# Fitting a minibinder to an ASCH domain

The surface this binder covers combines hydrophobic and charged side chains on several strands, a neighboring helical patch, and loops that include both ends of the chain. It belongs to an ASCH domain-containing protein from an unclassified Desulfovibrio.

Target sequence: MNRFDSPVLISVKPHFSQLIADGKKTVELRKKIPANLIGRMVYIYSTRPDAKIIGFFEVKAVEYLPIEDLWLRVRAVACMNENDFFSYYSKKTTGYAIFFQEFVSLKKPISLCTLRKRKPGFIPPQNYHYINPDELLKGESPKLSL

Starting binder, a helical protein of 75 residues: MTEDLTPEDRRFLRYIAFLLVLLGDPNAGETAEAVVAYLANRKRGRRDPEVERLAAAFKRQHPVLYRLVRRQLGQ

This is the structural model for those sequences.
């Protein structure tokens, strides 16, 4: 068993990814999430035209609520109008809110081109993917004194 | 310090050092090793002022990564 939790990669549209990077949006809404998400790192792939990993957050809490309660819980920080929220959940009775407090922006975002050089055949996630740090995030690593 | 590192911990350390590079830390490897040394020393009740100084700077500059390192090392 892996001693540290594998990071998770999610795709977010550029408008929302910018709101996250600006600190305005501090929740991510989902219909389905991986198990054991609390405390795990979540990396954001900002979709086209950005097409790059822009940063990450640590999951602070996950709440699973009936849709009406979920809206009241997240409306102040979801950066989403009410109609779009309920349209997103139109076929669901419950949903997940992933809360985070801090987003850490990369000074060196990782482009899709770079990702494909590191892992031929890389496809951005439709929902989520677990990341193998050795394969997807490697780059110019400093030498470690071991 | 490094004598207690498992292969998994070494992989994690390389991962943290890589993230420090992406965050623009000019001394990513040294910083990562100092934080690991600090946390190991604290667990064993040992102190090294230079390691403590570097780890304190790391905690202030990269609080998210610091929490990840603590969790990995069982602290």

Every structure and change in binding described here is computed, not measured. Each design makes substitutions in the running best, which at first is the starting binder.

## Helix 4 and the target's strands

Q: Binder P63, in helix 4, only grazes target E102. What's the binding verdict on P63→Y?

A: Unfavorable: predicted binding is weaker. No reliable pose emerges, so contacts cannot explain the loss. Proline may help shape this part of the binder.

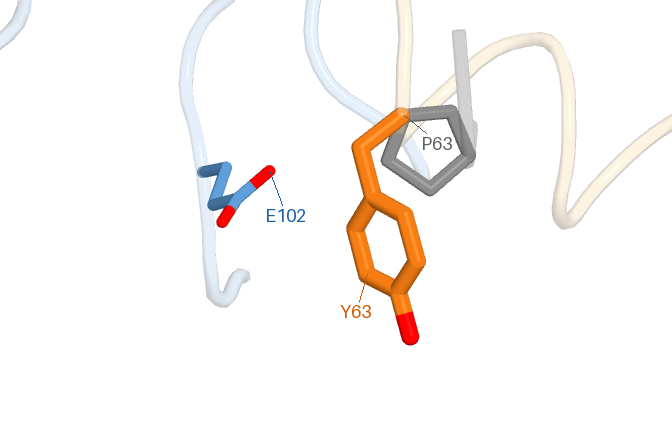
P63→Y beside target E102, with the old side chain gray, the new one orange and target residues blue. Throughout, dashed lines are the polar contacts of just the one model drawn; the discussion ignores those that don't recur across predictions.

Q: Binder L65, also in helix 4, rests against target F56. Would the L65→R variant bind less well than the running best?

A: Yes, far less well, the prediction says. Its placement is uncertain, but a charged side chain probably suits this aromatic surface poorly.

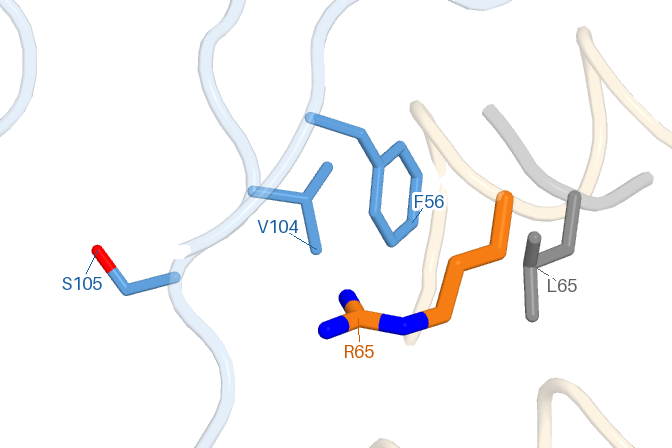
L65→R laid onto the earlier pose, with target F56, V104 and S105.

Q: Binder F12 lies against target F4, binder G24 skims target K107, and binder R67 forms salt bridges with target E58 and E102. With F12→A + G24→F + R67→Y, would you expect a stronger or weaker binder?

A: Much weaker, as modelled, and without a dependable pose. Lost aromatic packing, a crowded loop or lost charge pairing could each contribute.

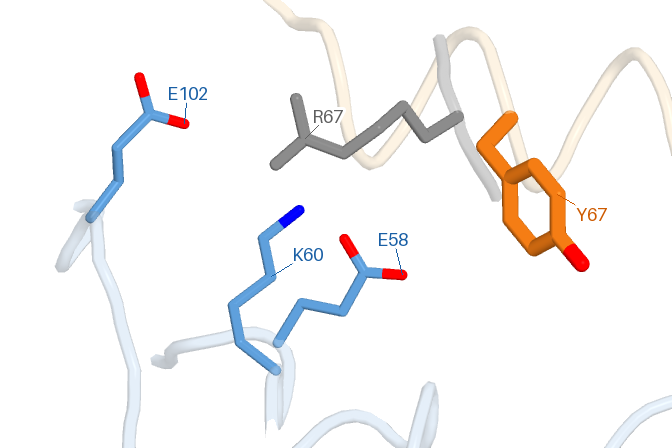
R67→Y laid onto the earlier pose, with target E58, K60 and E102.

## Helix 1 and the target's chain ends

Q: Binder R11, in helix 1, forms a salt bridge with target D134. Would dropping R11→K from the panel mean missing a better binder?

A: No, it is predicted to bind about the same, so R11 stays. Lysine keeps the salt bridge, suggesting that either positive side chain serves.

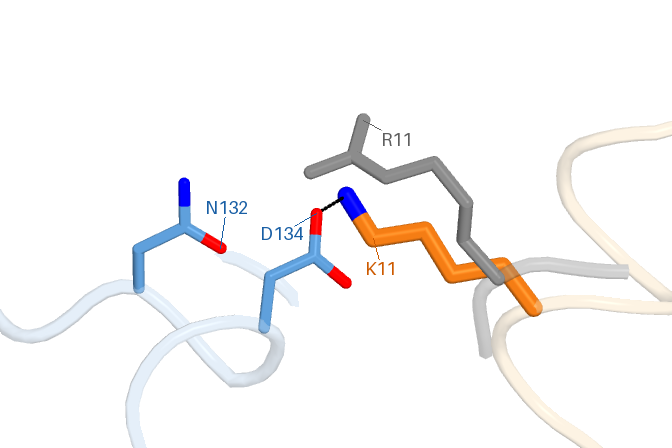
R11→K with target N132 and D134.

Q: Binder E8 leans on target R3, binder D9 has no lasting target contact, and binder A28, in helix 2, brushes target P142. What's the verdict on E8→Q + D9→H + A28→I?

A: Unfavorable: computed binding weakens, and the pose is unresolved. Removing negative charge near the target's arginine may hurt, as may the bulkier isoleucine.

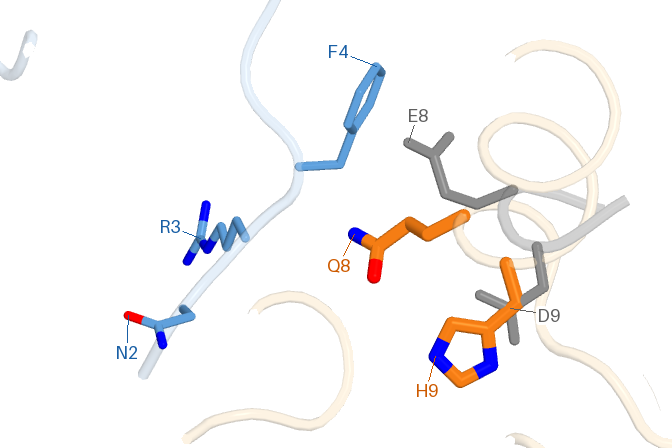
E8→Q + D9→H with target N2, R3 and F4.

Q: Binder R10 touches target L146. Binder L22, late in helix 1, nestles against target L106, K108 and I110, with backbone hydrogen bonds to target K107 and K108. Binder L73, in helix 4, has no steady target partner. Would R10→K + L22→Y + L73→F bind less well than the running best?

A: No, it is predicted to bind better, and becomes the running best. Binder Y22 keeps the backbone bonds, trades target L106 for L137 and E140, and hydrogen-bonds to target R118. Binder K10 and now L13 touch target L146, while binder F73 stays off the interface. Tyrosine's reach and hydroxyl offer a plausible explanation, though no substitution is isolated.

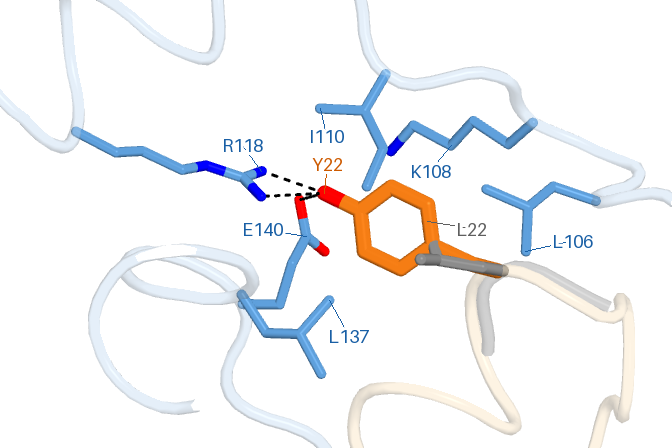
L22→Y with target L106, K108, I110, R118, L137 and E140.

Q: Binder A17, in helix 1, sits against target P142 and L144, while binder P63 grazes target E102. Would A17→R + P63→T make a stronger or weaker binder?

A: Weaker, by prediction. Threonine remains a glancing contact, but R17 finds no stable partner, and binder T2, L13 and R14 lose contacts with the target's tail. Arginine may be too large where alanine lets that tail lie close, although losing proline could also matter.

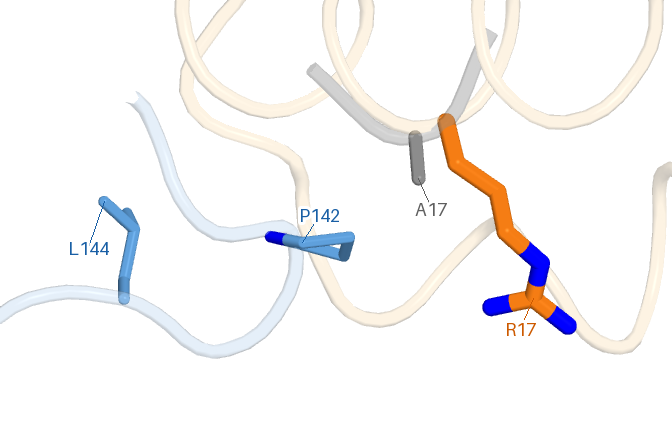
A17→R with target P142 and L144.

Q: Binder F18, in helix 1, presses on target L137, E140, S141 and P142. Would skipping F18→S mean missing a better binder?

A: Yes, predicted binding improves, and this becomes the running best. Serine still touches target L137 and adds a hydrogen bond to target S141. A small polar residue may fit this loop better, even though binder R11 loses its salt bridge to target D134 and binder T2 leaves target L146.

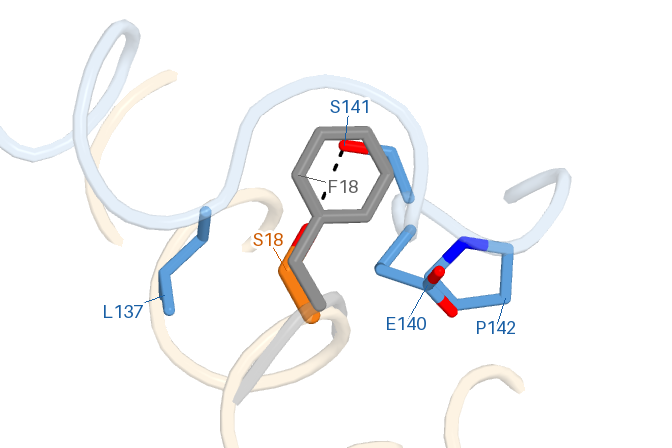
F18→S with target L137, E140, S141 and P142.

Q: Binder A17 meets target P142 and L144, binder Y22 spans target K108, I110, R118, L137 and E140, and binder L23 meets target V104 and L106. What's the verdict on A17→L + Y22→W + L23→W?

A: Very unfavorable: modelled binding is much weaker, with no trustworthy pose. Enlarging all these side chains together probably overfills the interface, and tryptophan also lacks tyrosine's hydroxyl.

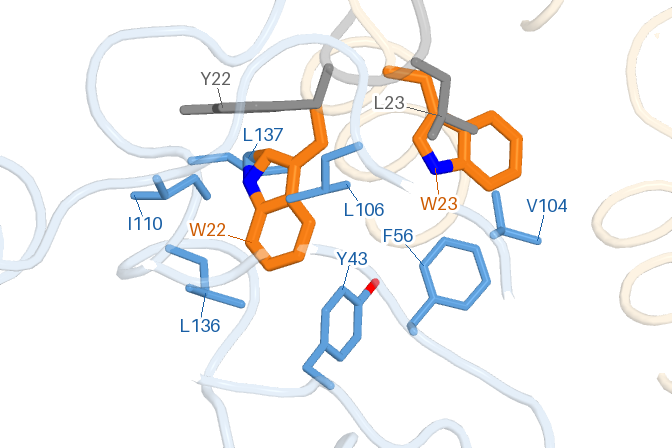
Y22→W + L23→W with target Y43, F56, V104, L106, I110, L136 and L137.

## The target's acidic and aromatic patches

Q: Binder R67 pairs with target E58 and E102. Binder R71, a turn further along helix 4, pairs with target E58 and hydrogen-bonds to the backbone of target G39. Would R67→Y + R71→H bind less well than the running best?

A: Yes, it is expected to bind far less well. The complex cannot be placed with confidence, but neither replacement carries a dependable positive charge, which this acidic patch probably favors.

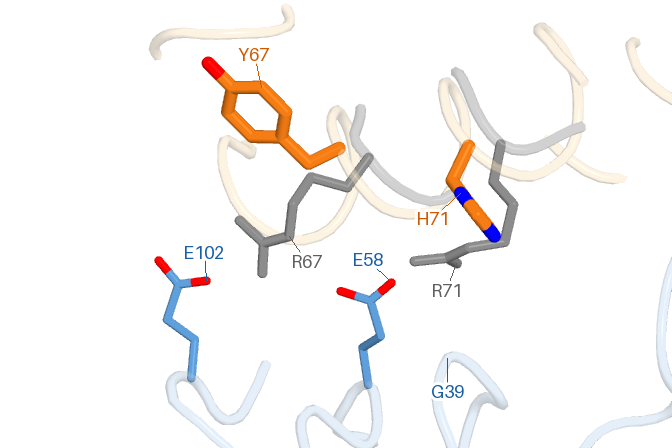
R67→Y + R71→H laid onto the earlier pose, with target G39, E58 and E102.

Q: Now take binder R71 alone, with its links to target G39 and E58. Would you call R71→Q a stronger or weaker binder?

A: Much weaker, as computed. Glutamine holds no lasting target contact, and binder L68 slips off target E58. Arginine's length and charge appear to supply something a shorter, neutral hydrogen-bond donor cannot.

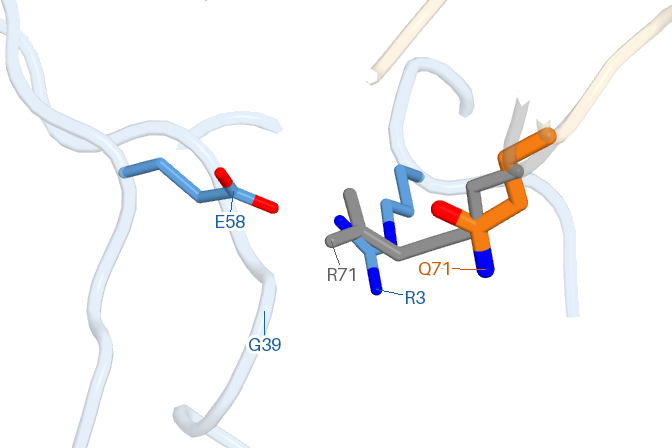
R71→Q with target R3, G39 and E58.

Q: Binder F12, in helix 1, lies against target F4. Would leaving out F12→Y mean missing a better binder?

A: No, predicted binding is comparable, so F12 stays. Tyrosine exchanges that packing for hydrogen bonds to target R3 and D5. Binder R11 also pairs with target D5, binder I16 and L65 meet target F4, and binder L65 leaves target F56. The gains and losses seem to cancel.

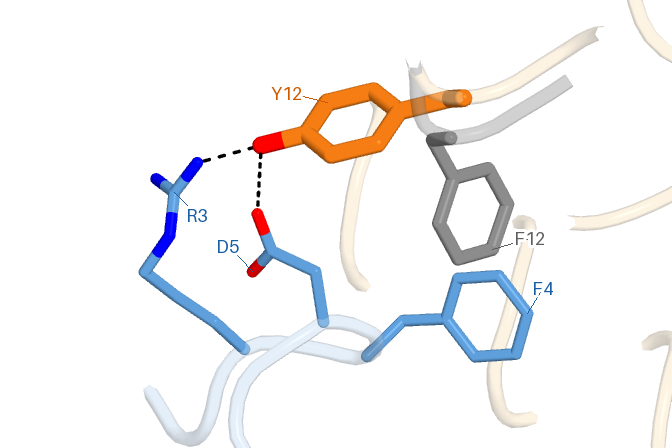
F12→Y with target R3, F4 and D5.

Q: In the running best, binder F12 and L65 still contact target F4 and F56, respectively. What's the verdict on F12→Y + L65→Y?

A: Strongly unfavorable in the prediction, with no reliable pose. Since F12→Y alone changes little, L65→Y is the likely cause, by itself or in combination. As with arginine, a larger, more polar side chain seems to fit poorly here.

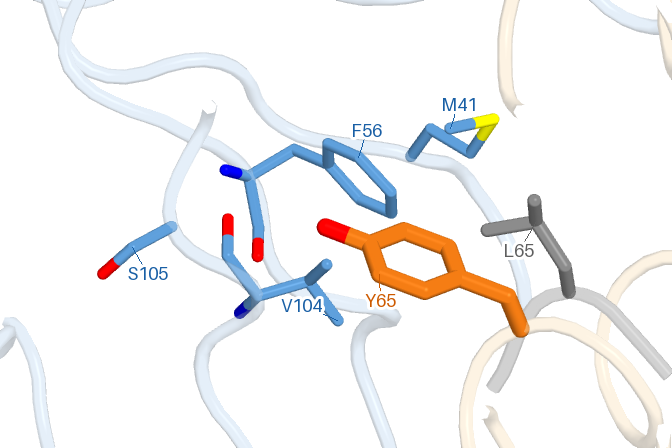
L65→Y laid onto the earlier pose, with target M41, F56, V104 and S105.

Q: Binder V21 rests on target P142, binder L23 contacts target V104 and L106, and binder P63 skims target E102. Would V21→K + L23→M + P63→Y bind less well than the running best?

A: Yes, computed binding falls sharply. Lysine only brushes target K108 and E140, methionine trades target L106 for F56, and tyrosine stays peripheral. Binder V64 and R67 lose their hold on target E102. The cost may be spread across both helices.

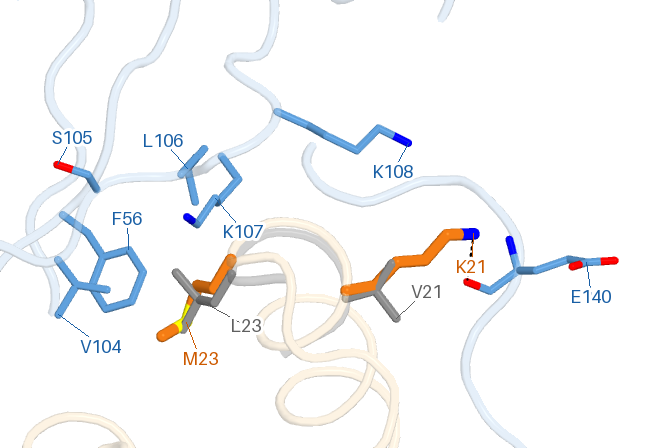
V21→K + L23→M with target F56, V104, S105, L106, K107, K108 and E140.

## Around the target's loops

Q: Neither binder D9, in helix 1, nor binder T31, in helix 2, touches the target consistently. Would D9→E + T31→S give a stronger or weaker binder?

A: Much stronger, by prediction, and it becomes the running best. Neither new residue makes a steady target contact. Binder L23 and L68 replace L65 against target F56, and binder R67 approaches the like-charged target K60. These shifts do not clearly explain the gain. Glutamate's greater preference for helices might help, but neither substitution is tested alone.

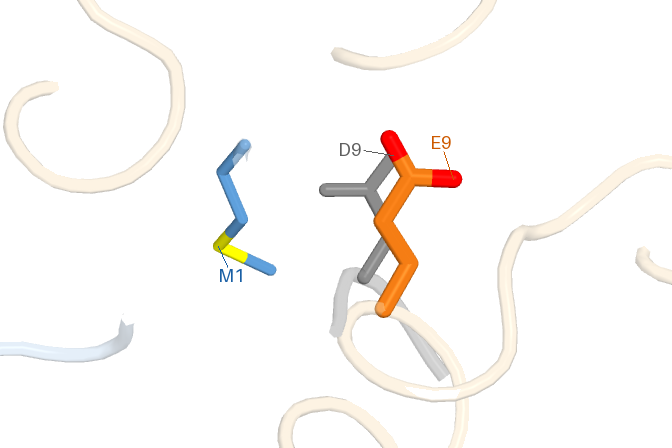
D9→E with target M1.

Q: Binder E9 has no regular target partner, and binder G24, in the loop after helix 1, grazes target K107. Would dropping E9→K + G24→P mean missing a better binder?

A: No, modelled binding declines steeply. Contacts at both positions change little, but binder L68 loses target F56 and binder Q72 loses its hydrogen bond to target D5. Charge reversal or a stiffened loop may act indirectly.

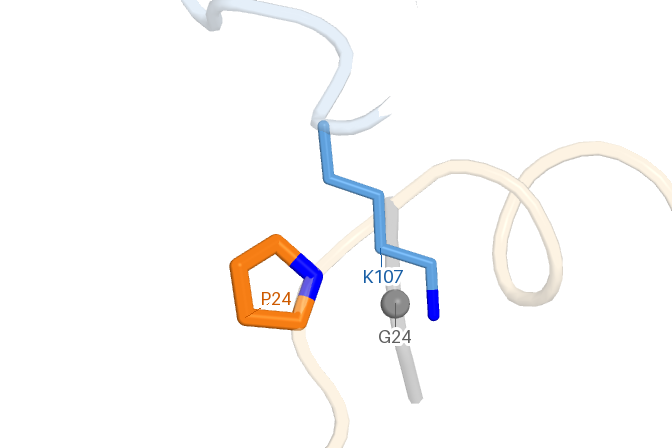
G24→P with target K107.

Q: Binder Q72, in helix 4, lies on target F4 and hydrogen-bonds to the backbone of target D5. What's the verdict on Q72→N?

A: Unfavorable: predicted binding is far weaker. Asparagine touches target R3 and F4 and bonds to the backbone of target F4 instead. The amide is the same, so its shorter reach may hold the target's loop in a poorer position.

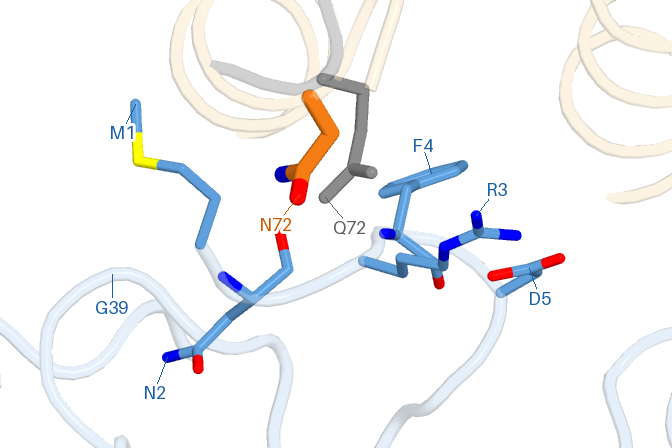
Q72→N with target M1, N2, R3, F4, D5 and G39.

Q: Binder K10 touches target L146, while binder Y22 packs among target K108, I110, L137 and E140 and hydrogen-bonds to target R118. Would K10→R + Y22→L, restoring the starting residues, bind less well than the running best?

A: Yes, less well, as computed. Arginine keeps lysine's contact, and leucine retains the packing and backbone bonds but cannot hydrogen-bond to target R118. This supports a role for tyrosine's hydroxyl, though the two positions again change together.

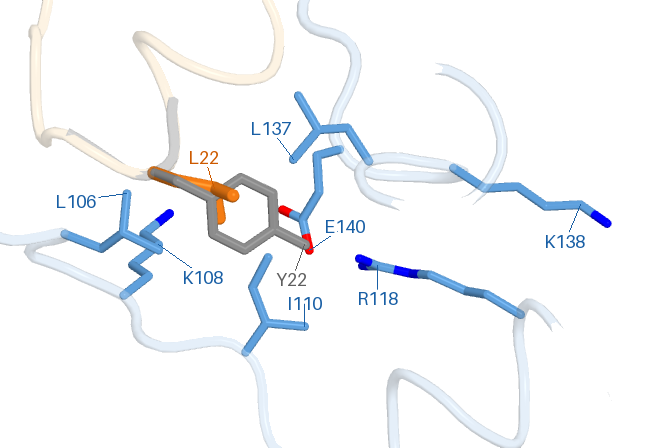
Y22→L with target L106, K108, I110, R118, L137, K138 and E140.

Q: Binder L23 meets target F56, V104 and L106, binder R67 pairs with target E58 and E102, and binder Q72 holds target F4 and D5. Would L23→I + R67→P + Q72→N make a stronger or weaker binder?

A: Much weaker, in the prediction. The pose shifts, none of the new residues keeps a steady target contact, and binder Y22 loses target K108. Proline probably disrupts helix 4, and Q72→N is costly even alone, so isoleucine's share is unknown.

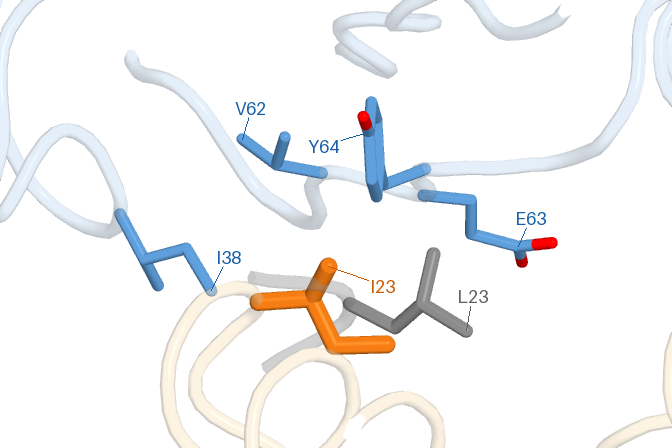
L23→I with the old binder laid onto the new pose, beside target I38, V62, E63 and Y64.

## The whole interface

The best design carries D9→E + R10→K + F18→S + L22→Y + T31→S + L73→F. It is predicted to bind far better than the starting binder, with a confidently modelled interface.

Final sequence: MTEDLTPEEKRFLRYIASLLVYLGDPNAGESAEAVVAYLANRKRGRRDPEVERLAAAFKRQHPVLYRLVRRQFGQ

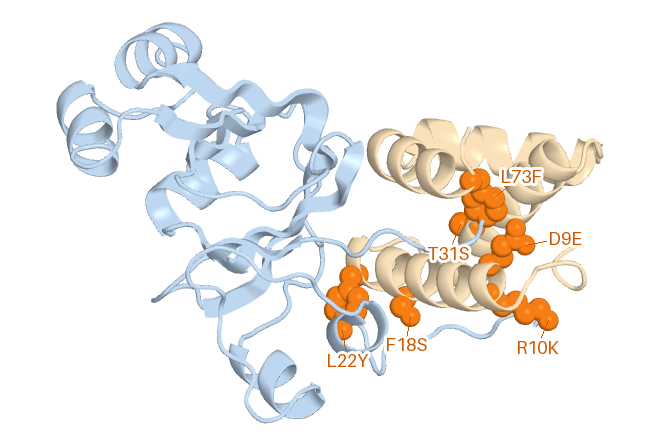
The final complex, with the target pale blue, the binder pale orange and side chains that differ from the start as orange spheres.

Along binder helix 1, the predictions favor small residues beside the target's tail: alanine at 17 and hydrogen-bonding serine at 18. They favor designs with tyrosine at 22, reaching target R118, and leucine at 23 against the hydrophobic strands. Of these, only serine is tested alone. Binder Y15, L19 and E33 also make contacts but are never varied. Binder position 11 accepts arginine or lysine, and 12 accepts phenylalanine or tyrosine.

Along binder helix 4, the predictions favor leucine at 65, arginine at 67 beside target E58 and E102, and the long reach of arginine at 71 and glutamine at 72 to the target's backbone. The case for 67 rests on combined substitutions. Away from direct contact, they favor binder E9 and S31 together.

The predictions argue against large polar residues at binder position 65, shorter side chains at 71 or 72, stripping positive charge from helix 4, and enlarging several closely packed helix 1 residues at once.